Student: What is the target, and where is its binding site?

Tutor: It is a nucleotidyltransferase domain-containing protein from Bacillota. The site combines loops, short helices and strand residues. All structures and binding effects here come from computational prediction, not laboratory measurement.

Student: The target sequence is: MAIPPFDKNGLLPIGVHDCSIEDIERIFSSLPNKDVRNKLFNNLLGYIENIKVAEIPCNHLLVDGSYVTDKEKPSDVDLALITPYDYTPETLTLAHYEVMHRDTVKSKYGFTLFHVFYESASLKEIIEYYQGVKAPRQHLKKGILRVGI

The starting binder, a helical minibinder, is: PSKRSRGASPIERRAGREDAEETEEQLRELAKKYKKPKDRYLRQIKGASEEEKDRLGEEFARQLNDFLGVHKVLEDELEDLLDYAA

The two are predicted to dock like this:
Amino acid sequence: MAIPPFDKNGLLPIGVHDCSIEDIERIFSSLPNKDVRNKLFNNLLGYIENIKVAEIPCNHLLVDGSYVTDKEKPSDVDLALITPYDYTPETLTLAHYEVMHRDTVKSKYGFTLFHVFYESASLKEIIEYYQGVKAPRQHLKKGILRVGI
Amino acid sequence: PSKRSRGASPIERRAGREDAEETEEQLRELAKKYKKPKDRYLRQIKGASEEEKDRLGEEFARQLNDFLGVHKVLEDELEDLLDYAA
């Protein structure tokens, strides 16, 4: 099963769980507070569409935040945009801005964006960081998603 | 009612178009400014160690974020100017 069941704390089990965008919709859009969850999901779809419009060579996103828990009022999505080291936008376009400009991604989509690189130490560090839980439950670890796009 | 100057004189509409042309020139200058650090990064990453690639990538990602921010400001200004001049 691509997305495992939540544990007793409402968290994904520790690990990076490969999934599809359809898996994300099925699990997280069926949870309570459908207005908020549908908004966040539609924002995620729009973000992915802009990755394709900008032709960014990103095959996976890491998805974290309260969105990928059973929390009734999820408020945040943390995204890691993963690109090859040798990728750069050839020119600056609106589509690149909408995907890669941190303040815009936060204000438009509600996402906290990190840009990391395939096979990098930074990618390993962000995965470990995302698996942490903030106080007061910092003794817990949780899983995150790696969605294929 | 919009910010458009439908009843504006030919002189006022010409001034608005000249301001838009200045903003377009600024966008072209931004593209030139972006090309230098982009090309430098691509040269540097080619022979870099894994540790150096990580550092260089983070540095370029920050520079890119700044360029995109300036790009947005100029594009928003251009959009407003074109609406005014129409």

Is editing binder Asn65 to Asp, Phe67 to Trp, Leu68 to Phe and Lys72 to Arg a downgrade?

Tutor: Yes, a large predicted downgrade, with no reliable binding pose. In the parent sequence, Leu68 nestles among target Leu92, His96, Tyr97, Met100 and His101. Larger rings at 67 and 68 may crowd that patch, though no edit is tested alone.

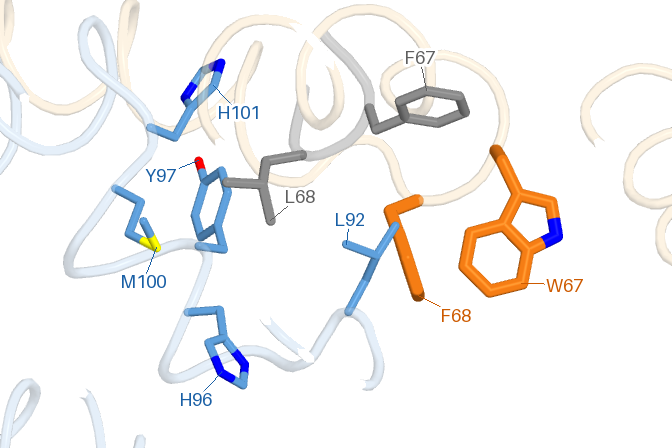
Leu68 to Phe and Phe67 to Trp are overlaid on the earlier pose near target Leu92, His96 and Tyr97, with old side chains gray, new ones orange and target residues blue. Each close-up shows one of several predicted models, with close polar atoms joined by dashes; only those that persist from model to model count as bonds in the text.

Student: Do Lys53 to Gly and Gly69 to Gln gain affinity?

Tutor: No, predicted affinity falls sharply, and the pose becomes uncertain. Lys53 lies against target Tyr85, while Gly69 grazes target His101. Glycine offers no side chain for packing and may loosen the helix.

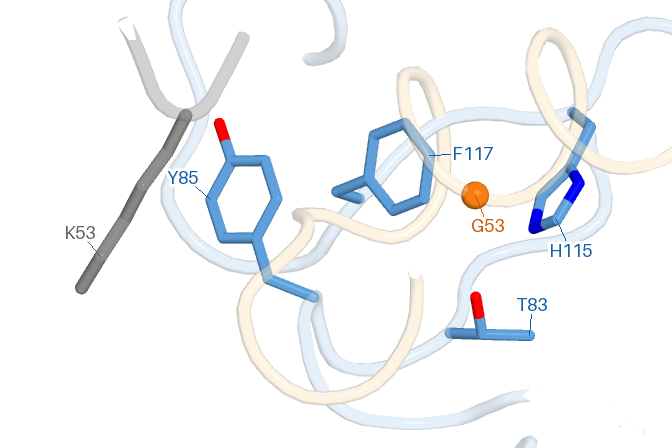
Lys53 to Gly is overlaid on the earlier pose near target Tyr85 and Phe117.

Student: What are Leu30 to Phe and Asp54 to Trp likely to do to binding?

Tutor: Likely diminish it greatly, leaving no dependable pose. Leu30 touches target Leu92, and Asp54 hydrogen-bonds to target Ser122. Bulky tryptophan probably cannot replace those bonds.

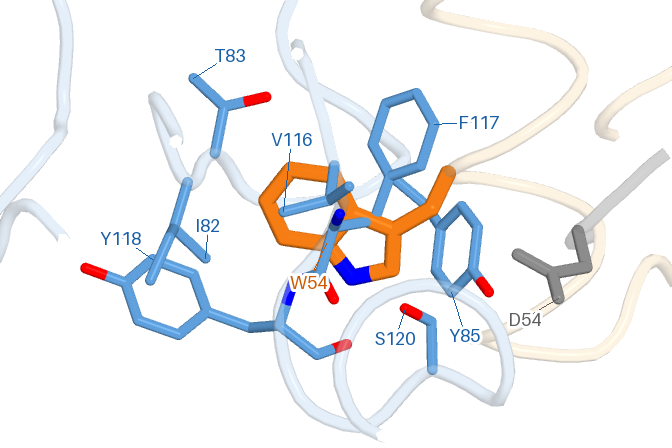
Asp54 to Trp is overlaid on the earlier pose near target Tyr85, Phe117 and Ser120.

Student: Are Lys53 to Arg and Ala61 to Phe a downgrade from the parent sequence?

Tutor: No, a predicted upgrade, and both edits carry forward. Ala61, on the second helix, hardly reaches target His115, whereas Phe61 packs against target Tyr87, Met100, His115 and Phe117, plausibly filling a hydrophobic hollow. Arg53 adds a hydrogen bond to target Tyr85, so either edit could contribute. Binder Glu50 also gains a bond to the backbone of target Ala121, while binder Glu58 loses its bond to target Ser122.

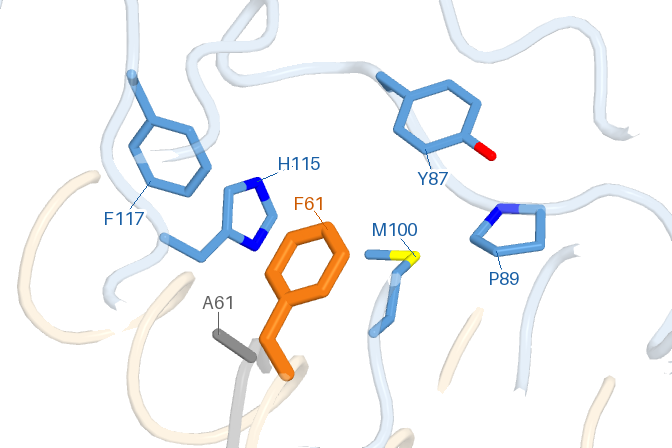
Ala61 to Phe is shown with target Tyr87, Met100, His115 and Phe117.

Student: Do Tyr34 to Met, Asp54 to Leu, Leu68 to Val and His71 to Asn improve affinity?

Tutor: No, they greatly reduce predicted affinity, and the binder sits differently. Backbone hydrogen bonds from Tyr34, Asp54 and His71 to target Pro89, Ser122 and Leu92, respectively, disappear. Leu54 now meets target Tyr85 and Phe117, and Val68 leaves the patch around target Tyr97. Too many anchors seem to go at once.

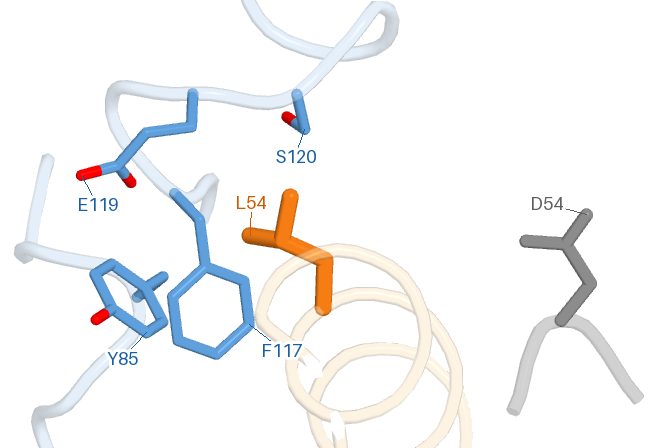
Asp54 to Leu is shown near target Tyr85 and Phe117, with the old binder overlaid on the new pose.

Student: How might Arg53 to Tyr and Phe61 to Met affect binding?

Tutor: They likely weaken it severely, and no trustworthy pose emerges. Flexible methionine may fit between target Tyr87 and Phe117 less well than a flat ring, and tyrosine may not reproduce Arg53's contact with target Tyr85.

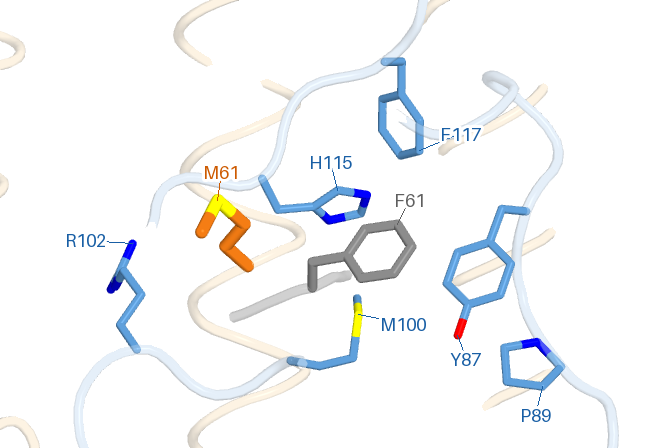
Phe61 to Met is shown with target Tyr87, Met100, His115 and Phe117.

Student: Should Tyr41 to Gln, Glu50 to Asp, Phe61 to Val and Leu64 to Pro count as a downgrade?

Tutor: Yes, a steep one in the prediction, with the pose unresolved. Leu64 rests on target Pro89 and Met100, and proline there probably disrupts the helix. Valine also leaves less to fill Phe61's hollow.

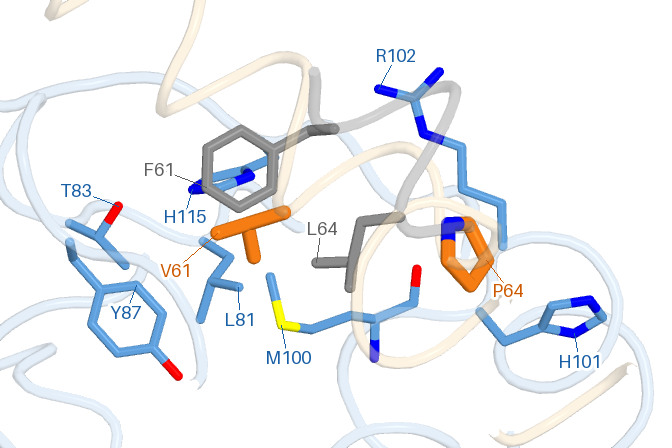
Phe61 to Val and Leu64 to Pro are overlaid on the earlier pose near target Tyr87, Met100 and His115.

Student: Is there an affinity gain from Tyr41 to Thr, Ile45 to Gln, Gly57 to Phe and Phe61 to Asn?

Tutor: No, modelled affinity drops heavily, without a credible pose. Threonine is probably too short for Tyr41's bond to the backbone of target Tyr85. Polar Asn61 seems ill suited to the hollow, and Phe57 may collide with target Phe117, which glycine just brushes.

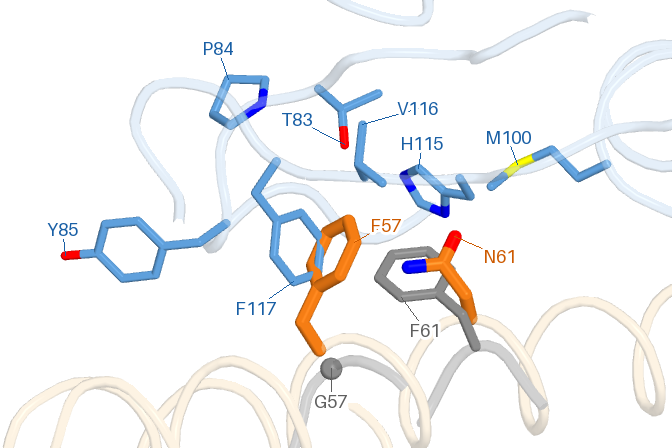
Phe61 to Asn and Gly57 to Phe are overlaid on the earlier pose near target Met100, His115 and Phe117.

Student: What should Arg62 to Lys and Tyr84 to Leu do to binding?

Tutor: Likely nothing much, so the parent sequence stays. Neither binder position touches the target consistently, before or after.

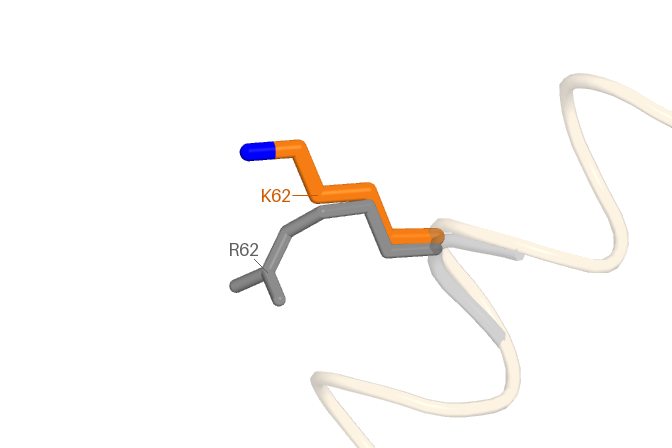
Arg62 to Lys is shown, with no target residue close enough to draw.

Student: Are Asn65 to Asp and Leu78 to Ala a step down?

Tutor: Yes, a predicted downgrade. Asp65, like asparagine, touches target His101 and bonds to the backbone of target Arg102, and position 78 makes no steady contact either way. The contacts don't explain the loss.

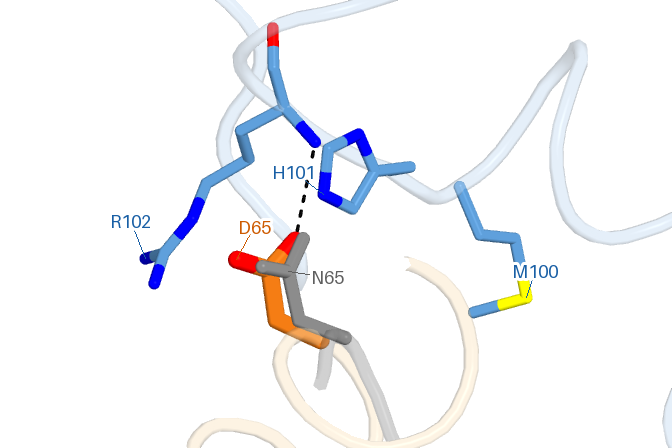
Asn65 to Asp is shown with target Met100, His101 and Arg102.

Student: Do Arg53 to Ile, Phe60 to Gly, Leu64 to Ile and Leu68 to Tyr raise affinity?

Tutor: No, predicted affinity is far lower, with no convincing pose. Glycine removes the ring that Phe60 lays on target Thr88. Ile64 and Tyr68 reshape side chains that meet target Met100, where oiliness alone may not be enough.

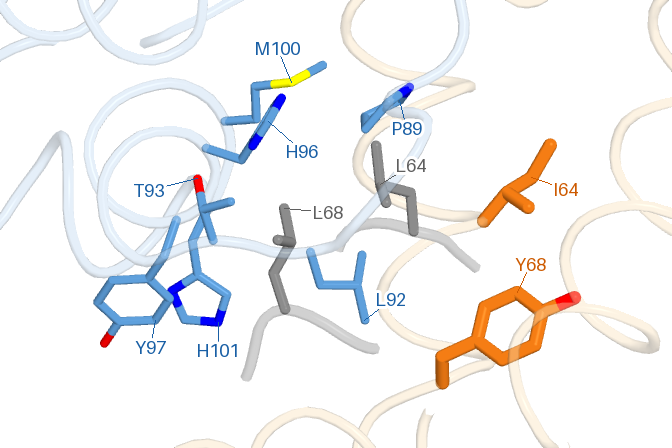
Leu68 to Tyr and Leu64 to Ile are overlaid on the earlier pose near target Pro89, Tyr97 and Met100.

Student: What is expected of Ile45 to Val, Asp54 to Gln, Gly57 to Phe and Asn65 to Tyr?

Tutor: Likely much weaker binding, and the placement is unreliable. Short, polar Asp54 and Asn65 bond to target Ser122 and Arg102, respectively, and longer replacements may miss those partners. Phe57 could again crowd target Phe117.

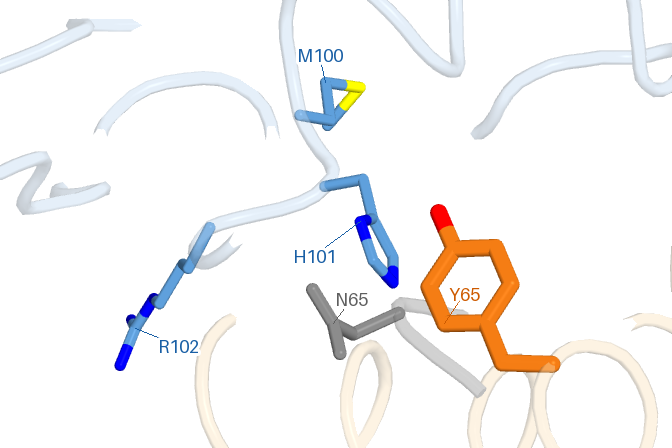
Asn65 to Tyr is overlaid on the earlier pose near target His101 and Arg102.

Student: Are Tyr34 to Leu, Gly57 to Ala, Asn65 to Asp and Lys72 to Pro a downgrade?

Tutor: Yes, a major predicted downgrade, with no settled pose. Leucine lacks a hydroxyl for Tyr34's bond to target Pro89. Proline may bend the helix where Lys72 lies on target Leu94 and Tyr97.

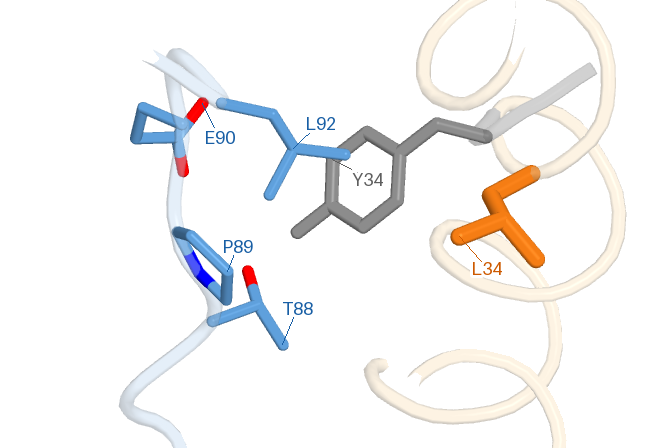
Tyr34 to Leu is shown with target Pro89, Glu90 and Leu92.

Student: Do Leu42 to Ile, Arg53 to Gln, His71 to Phe and Leu81 to Ser gain affinity?

Tutor: Yes, predicted affinity improves, making this the parent sequence. Phe71 gives up histidine's backbone bond to target Leu92 but packs on target Leu92, Thr93 and now Leu94, suggesting that this surface suits a nonpolar ring. Gln53 still lies on target Tyr85, without arginine's hydrogen bond. Ile42 loses target Asp86 and only skims target Thr88, and binder Ser81 has no steady contact. No single edit can take the credit.

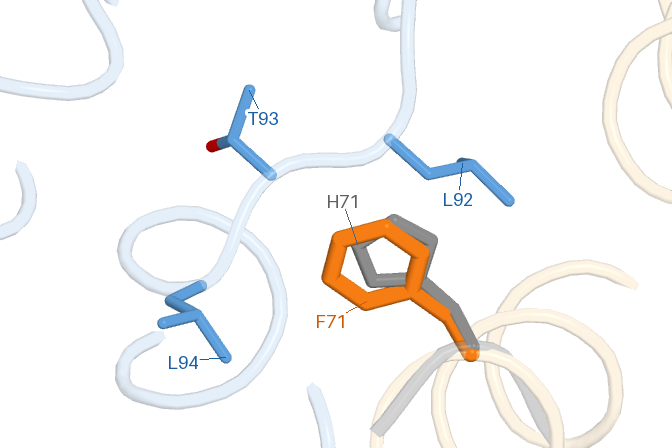
His71 to Phe is shown with target Leu92, Thr93 and Leu94.

Student: What are Ile45 to Val and Asn65 to Asp likely to do?

Tutor: Likely little to binding, and neither is kept. Val45 still touches target Tyr85, and Asp65 retains target His101 and Arg102. Aspartate thus appears tolerable here, so it may not explain the earlier losses.

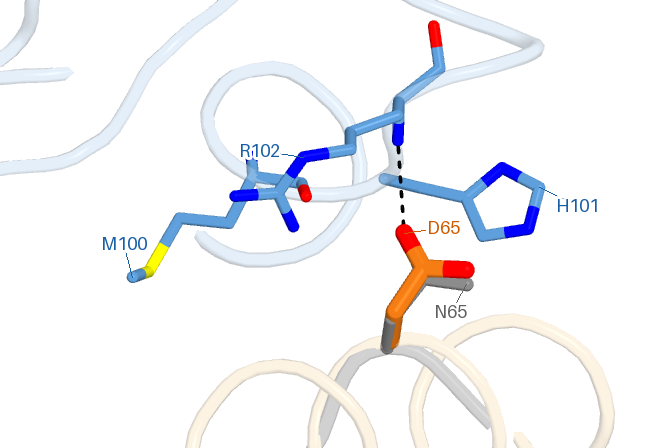
Asn65 to Asp is shown beside target Met100, His101 and Arg102.

Student: Are Tyr34 to Ile and Glu50 to Gln a downgrade from the parent sequence?

Tutor: Yes, a large predicted downgrade. Ile34 keeps target Leu92 but loses both packing and bonding with target Pro89, and binder Lys38 loses its salt bridge to target Glu90. Gln50's backbone bond shifts from target Ala121 to Glu119. The weakened grip on the Pro89 loop is a plausible cause, though Gln50 may contribute.

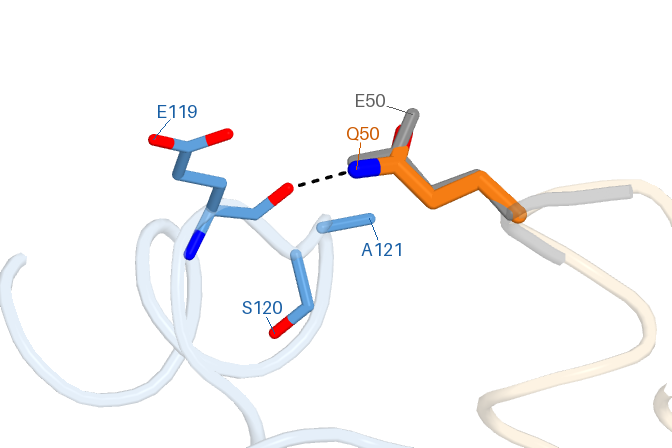
Glu50 to Gln is shown with target Glu119, Ser120 and Ala121.

Student: Which design is best overall?

Tutor: The one carrying Ile42, Gln53, Phe61, Phe71 and Ser81. It is predicted to bind far better than the start, with a confidently modelled interface.

Its sequence is: PSKRSRGASPIERRAGREDAEETEEQLRELAKKYKKPKDRYIRQIKGASEEEQDRLGEEFFRQLNDFLGVFKVLEDELEDSLDYAA

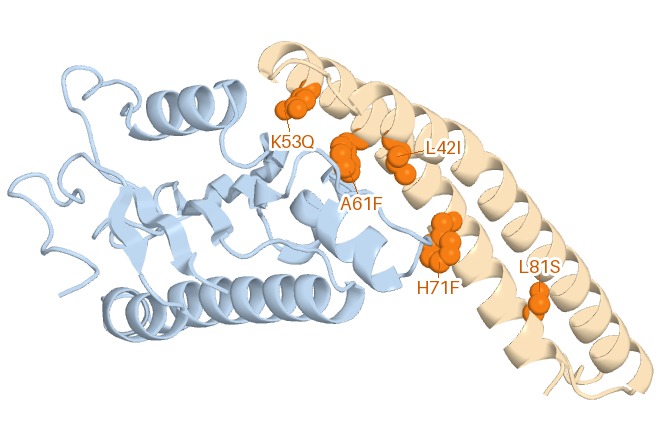
The final complex shows the target in pale blue, the binder in pale orange and side chains that differ from the start as orange spheres.

Student: What does this target want from a binder?

Tutor: The predictions favor a nonpolar stripe along the second helix: Phe61 among target Tyr87, Met100, His115 and Phe117, Leu64 and Leu68 against target Met100, Phe60 on target Thr88, and Phe71 reaching target Leu94.

Around it, they favor side chains that hydrogen-bond to the target's backbone: binder Tyr34 to Pro89, Tyr41 to Tyr85, Glu50 to Ala121, Asp54 to Ser122, and Asn65 or Asp65 to Arg102. Binder Lys38 pairs with target Glu90, and a long, flexible polar residue at 53 suits target Tyr85.

They disfavor prolines in the second helix, bulk at binder position 57, and replacing Tyr34, Asp54, Phe61 or Leu68, although each of these warnings rests on edits made in combination.